# Designing a minibinder against 5-keto-D-gluconate-5-reductase

The starting design is an 88-residue helical minibinder that rests mainly its second and third helices against a bacterial 5-keto-D-gluconate-5-reductase.

Target sequence: MLVNNAGIQRRHPFTEFPEQEWNDVIAVNQTAVFLVSQAVTRHMVERKAGKVINICSMQSELGRDTITPYAASKGAVKMLTRGMCVELARHNIQVNGIAPGYFKTEMTKALVEDEAFTAWLCKRTPAARWGDPQELIGAAVFLSSKASDFVNGHLLFVDGGMLVAV

Starting design: SKGKIEEAREEFKKQKKKLPKGMTQGAATAALAFLADLAEDDEDEAEAVLEAQVLFNLRLSQSDGSDEDVIEKAFEKSLDELEAKLDS

Co-folded model of the target and the binder:
Amino acid sequence: MLVNNAGIQRRHPFTEFPEQEWNDVIAVNQTAVFLVSQAVTRHMVERKAGKVINICSMQSELGRDTITPYAASKGAVKMLTRGMCVELARHNIQVNGIAPGYFKTEMTKALVEDEAFTAWLCKRTPAARWGDPQELIGAAVFLSSKASDFVNGHLLFVDGGMLVAV
Amino acid sequence: SKGKIEEAREEFKKQKKKLPKGMTQGAATAALAFLADLAEDDEDEAEAVLEAQVLFNLRLSQSDGSDEDVIEKAFEKSLDELEAKLDS
Repeated sequence: MLVNNAGIQRRHPFTEFPEQEWNDVIAVNQTAVFLVSQAVTRHMVERKAGKVINICSMQSELGRDTITPYAASKGAVKMLTRGMCVELARHNIQVNGIAPGYFKTEMTKALVEDEAFTAWLCKRTPAARWGDPQELIGAAVFLSSKASDFVNGHLLFVDGGMLVAV
Repeated sequence: SKGKIEEAREEFKKQKKKLPKGMTQGAATAALAFLADLAEDDEDEAEAVLEAQVLFNLRLSQSDGSDEDVIEKAFEKSLDELEAKLDS
């Protein structure tokens, strides 16, 4: 079972984005996912079994101010998911992605307590709440189990409906 | 178990040397995948390791920090939580 890394973030206006910070984002979010996946899936091919979950993003489908290199890298991970599915499915390997919305963790405590941000989040999200980390773990359990053996090349958005609302 | 978790720490060090500089998340990812293989024959351990893989990535996806220290602390926290869960 492989769960590929979430990646890093850098923030600048597009016309002022440092080339080195673009390279850093691509290296970690896209190139490292390829390198690790290539090595691990060789073993899965030999045993004709494996499941891969790529950590994708809302930015696999949506743009956002100041984070264009991140969005580009997450679009690439979406296509890595599809490409790996097409080539590895014949070896009984399933490759899917999880795209998390906003979850209550120790890393988001300040944002959860920020009334203006939480009000924006609740308005933007049809479920009108923060996610619980257990609700993301459940998606991973499904995608790692036999119940999902015919799910392949898919991005599962765990976002309280955020992606599908304007 | 504690022995498998220590093997995962050693795998992390090995992968940091193998991967290009700046790919510490990839090294952690590879080490957790290695741990998942060690745990595959025990359903409770395998589920606990999957939870650790997901939480590690969720924490990093929601962090604005992404330097080496943040990544290594998140990895050690995931292993410490996993060890505590398996000991209870």

The binder's third helix lays L50, V54 and L58 along a largely nonpolar target surface that includes P133, L136, I137 and V141. Binder M23 sits against the target helix spanning A27 to L35, while binder Q25, Q53, N57 and Q62 hydrogen-bond to the target's backbone. All structures and binding outcomes here are computer predictions, not measurements. Each variant is made from the best design so far, called the template, and compared with it.

1. Does Q25H compromise binding? Yes, predicted binding weakens. In the binder's second helix, Q25 hydrogen-bonds to target N5 and the backbone of G7. Histidine lies against target N5 and A6 but makes neither bond, which may explain the loss.

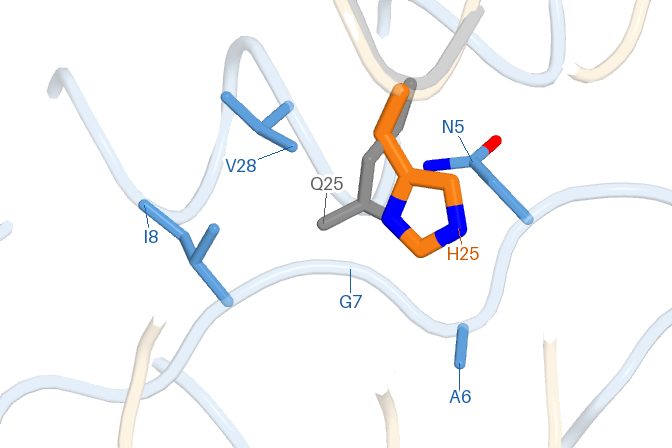
Q25H near target N5, A6 and G7, with the old side chain gray, the new one orange and target residues blue. Only one of the repeated predictions is pictured each time, with dashes for its possible hydrogen bonds; some don't hold up in repeat predictions, and the text doesn't count them.

2. Is the variant with P20N, Q25N and Q62N worth synthesizing for tighter binding? No, it is predicted to bind worse. Binder loop position 20 lets go of target L35. The shorter amides at 25 and 62 lose their bonds to the backbone of target G7 and F103, though binder N25 finds that of target V28. Glutamine's reach may matter, but no mutation is tested alone.

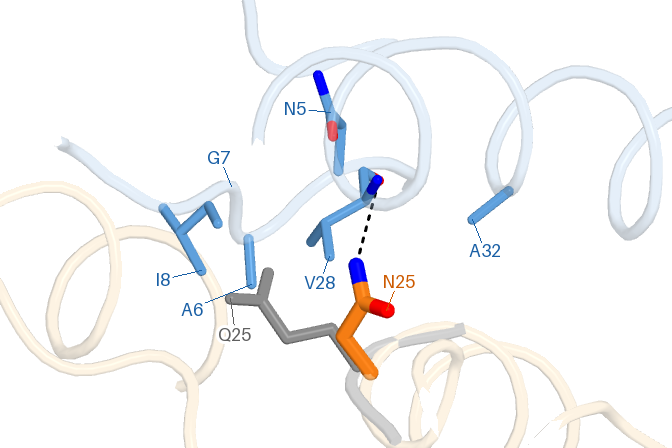
Q25N beside target N5, G7 and V28.

3. Which way does affinity move with Q25R and Q62F? Downward, in the prediction. Arginine keeps the bond to target G7 but not to N5. Phenylalanine meets target Y102, T108 and L111, yet its ring cannot hydrogen-bond to the F103 backbone. Keeping the G7 bond is apparently not enough.

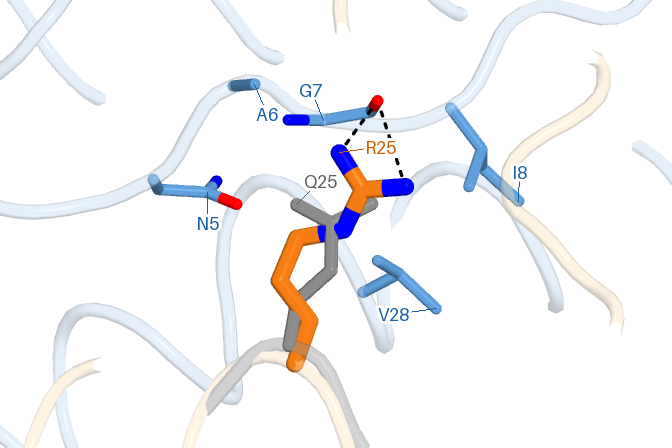
Q25R beside target N5, A6 and G7.

4. Do G26A and L55M compromise binding? They don't; they strengthen predicted binding, and this variant becomes the template. Binder M55 keeps leucine's contact with target I137 and extends to P133, while binder A26 only grazes target A32 and V36. Flexible methionine may fit this nonpolar patch better, and alanine may steady the second helix; either could be responsible.

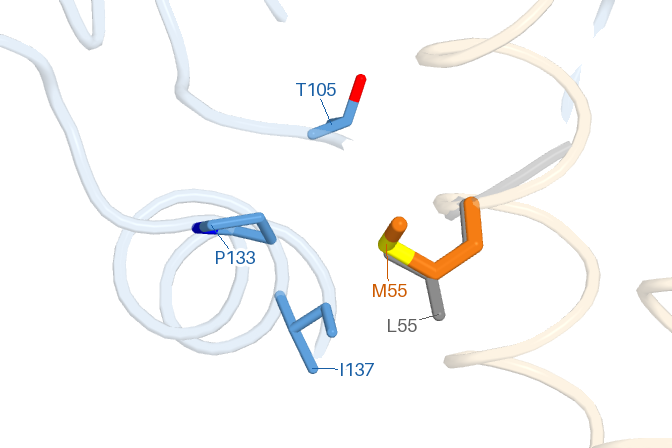
L55M among target T105, P133 and I137.

5. Is Q25H worth making on this template? No, it is expected to bind worse. Histidine now hydrogen-bonds to target N5 and the V28 backbone but gives up G7, and binder M23 loses target T31 and L35. The new bonds seem a poor exchange.

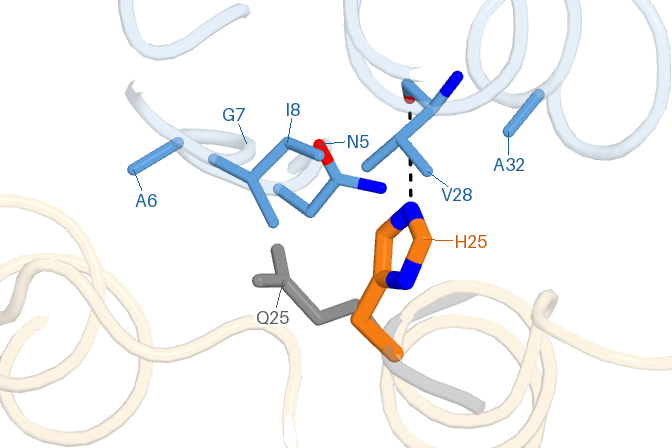
Q25H with target N5, G7, V28 and A32.

6. Where does affinity go with E40Q and L50F? Predicted affinity falls sharply. Neutral glutamine gives up the salt bridge to target R47. Phenylalanine touches more of the target than leucine does, adding V3 and I53, but binder Q53 loses its bond to the backbone of target M1. Lost charge, crowding or both could be the cause.

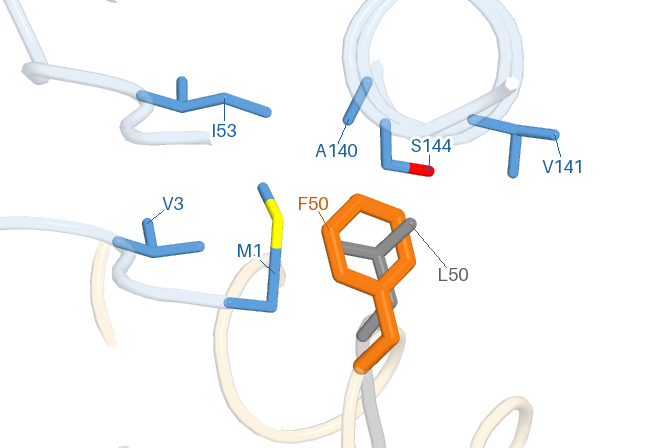
L50F among target M1, V3, I53, A140, V141 and S144.

7. Do M23A, M55V and S61Y weaken binding? Yes, the predicted loss is large. The smaller side chains at binder positions 23 and 55 no longer hold the target helix around T31 or the patch at P133 and I137. Tyrosine gains target P100, which appears to be too little compensation.

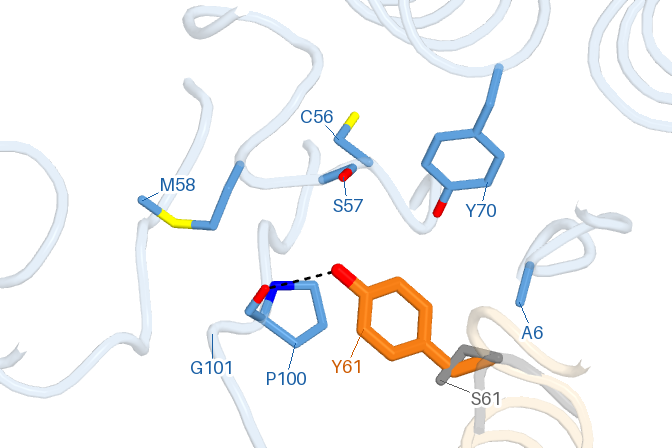
S61Y near target A6, P100 and G101.

8. Would L50W with M55I be worth synthesizing? No, its computed binding is far worse. Tryptophan meets target M1 and S144 but loses A140 and V141, and binder Q53 again drops its bond to target M1. Isoleucine still reaches target P133 and I137, so excess bulk at 50 is a plausible, unproven explanation.

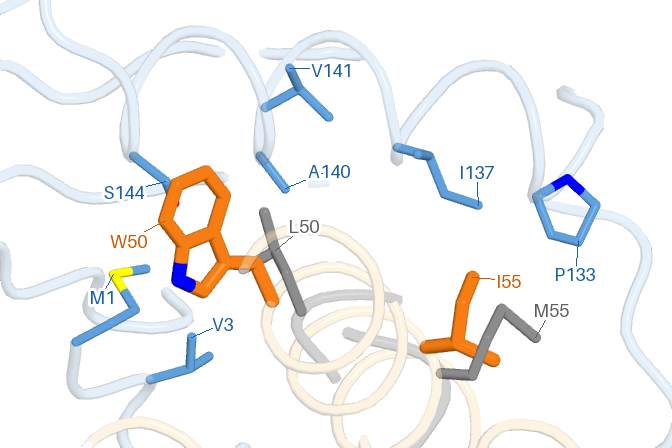
L50W and M55I with target M1, P133, I137, V141 and S144.

9. In which direction do M23P, Q53N and M55F move affinity? Steeply downward, as modelled. Proline loses all of methionine's contacts with the target helix, and asparagine keeps target V3 but misses the M1 backbone. Phenylalanine retains target P133 and I137, so the visible damage lies mainly at the other two positions.

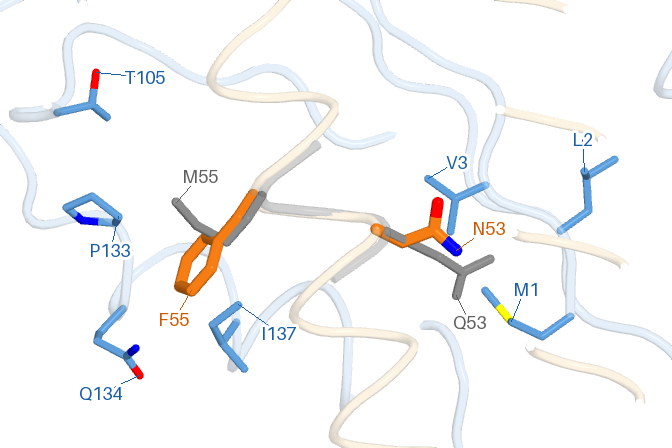
M55F and Q53N near target M1, V3, P133 and I137.

10. Is binding compromised by G22I, R59Q and S63V? No, it is predicted to strengthen, and all three mutations join the template. In the binder's loops, I22 now rests on target D24 and V28, and V63 on target M107. Binder Q59 gives up arginine's salt bridge to target E106 but lies against T105 and M107. The added nonpolar contact may outweigh that lost charge pair.

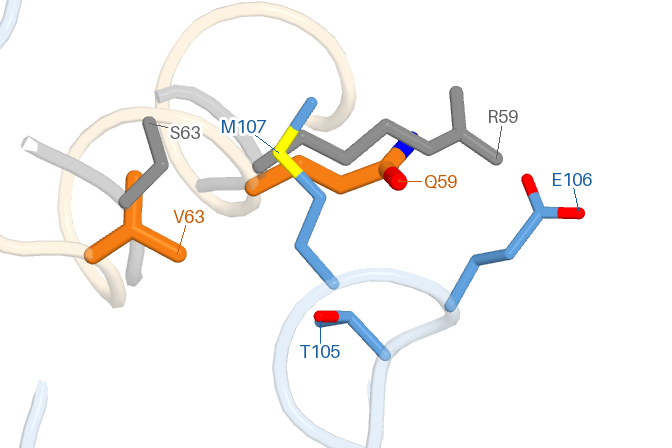
R59Q and S63V beside target T105, E106 and M107.

11. Is A74L worth making if the goal is tighter binding? Yes, likely so: predicted binding improves, and the mutation is carried forward. In the binder's fourth helix, both alanine and leucine only brush target M107, so the contacts don't explain the gain.

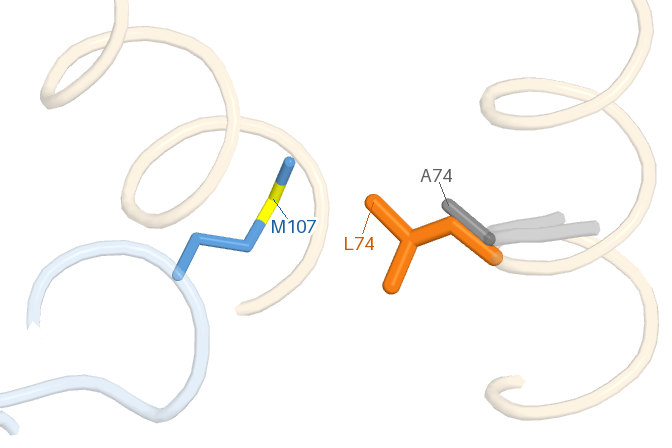
A74L near target M107.

12. How does affinity respond to E51Q, M55T and L60F? The prediction moves downward. Glutamine keeps its contact with target I137, but small, polar threonine loses P133 and scarcely reaches I137. Phenylalanine stays at the fringe of the interface. Thinner coverage of the nonpolar patch may be the cost.

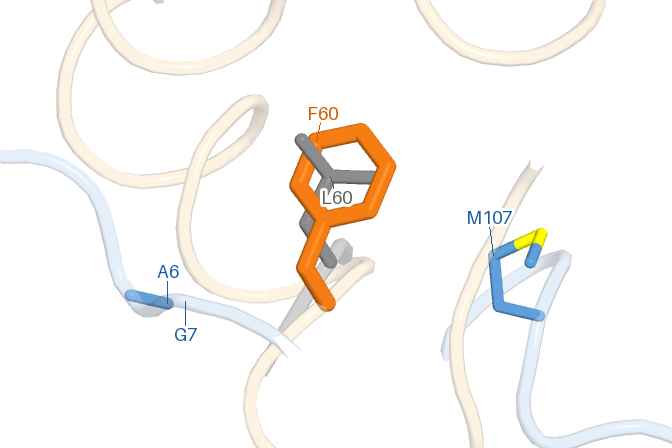
L60F near target A6, G7 and M107.

13. Do M23I and L74V impair binding? Yes, predicted binding suffers greatly. Branched isoleucine touches only target V28, where methionine spans A27, T31, A32 and L35. Valine, like leucine, just skims target M107. The contacts point toward position 23, although the previous change at 74 mattered without any new contact.

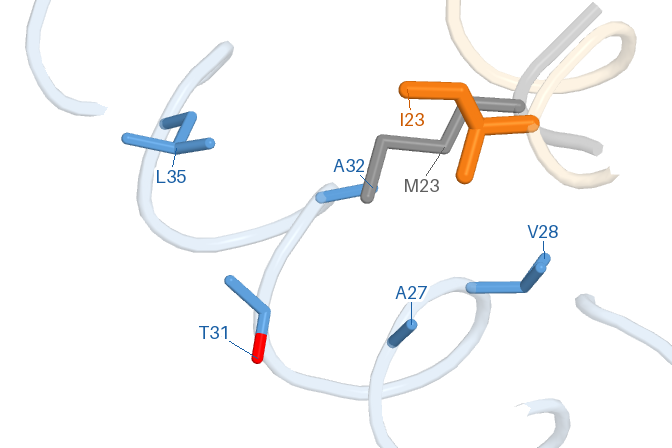
M23I with target A27, V28, T31, A32 and L35.

14. Does the variant with L19F and N57D merit synthesis? No, weaker binding is expected. Phenylalanine settles on target L35 and V36, but binder M23 and A30 lose their respective contacts with those residues. Aspartate keeps asparagine's contacts, including the bond to the target's A6 backbone. Competition for space, or a charge beside nonpolar target I55, may be to blame.

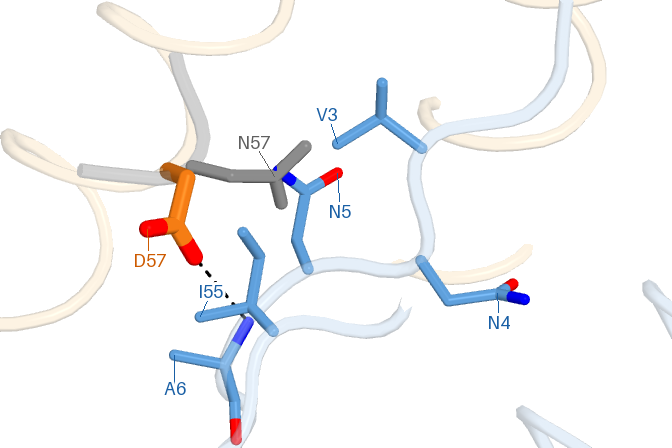
N57D among target N5, A6 and I55.

15. Which way does V70R shift affinity? Downward, by prediction. From the fourth helix, arginine makes firmer contact with target M107 than valine does, while binder A30 loses target V36. These changes explain little; valine may simply suit the binder's own fold better.

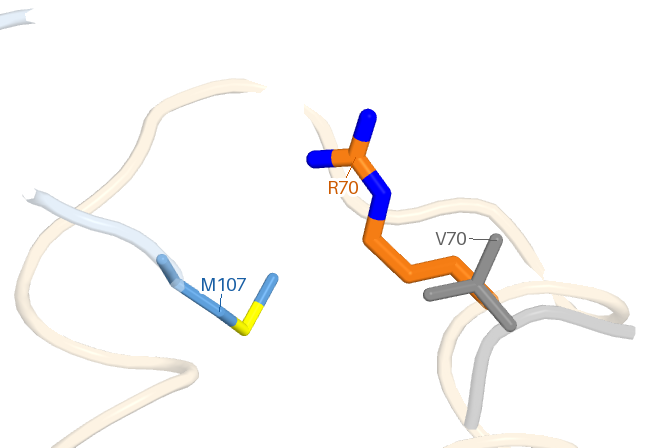
V70R beside target M107.

16. Do L50Q, E51N and M55I compromise binding? Yes, modelled binding is much weaker, and the binder shifts on the target. Glutamine hydrogen-bonds to target S144 but leaves A140 and V141, while binder positions 51 and 55 lose steady contact altogether. A polar bond seems unable to replace the third helix's nonpolar footing.

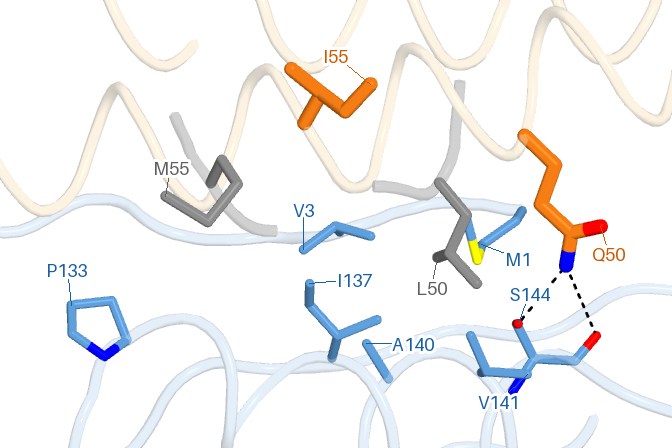
L50Q and M55I with target M1, P133, I137, V141 and S144.

The best design overall is variant 11, which carries G22I, G26A, L55M, R59Q, S63V and A74L. It is predicted to bind far better than the starting design, and its interface is modelled with confidence.

Final design: SKGKIEEAREEFKKQKKKLPKIMTQAAATAALAFLADLAEDDEDEAEAVLEAQVMFNLQLSQVDGSDEDVIEKLFEKSLDELEAKLDS

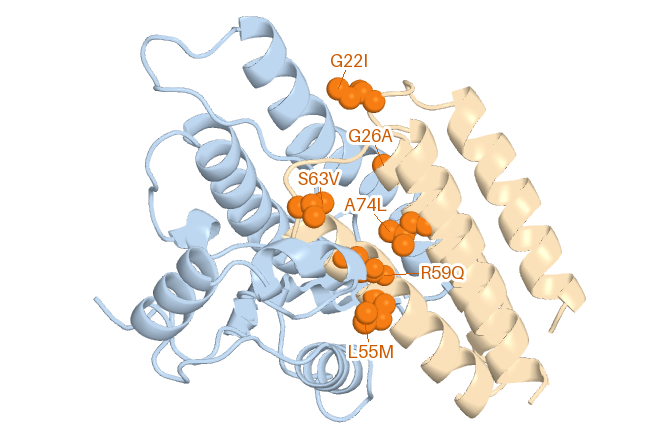
The final complex, with the target pale blue, the binder pale orange and side chains that differ from the start as orange spheres.

Against this target, the predictions favor nonpolar side chains that fit without crowding: methionine at binder position 23 for the target helix around T31, leucine at 50 for target A140 and V141, and methionine at 55 for target P133 and I137. They also favor leucine at binder position 74, alanine at 26 alongside M55, and I22, Q59 and V63 as a group. Among the binder's polar residues, they favor keeping Q25, Q53, N57 and Q62 as neutral amides that reach the target's backbone, and acidic D37 and E40 opposite target R47.

The predictions disfavor histidine at binder position 25 and arginine at 70. Less certainly, because those mutations come in combinations, they also disfavor replacing M23, shortening the backbone-binding glutamines, putting aromatic or polar residues at 50, and putting valine, isoleucine or threonine at 55.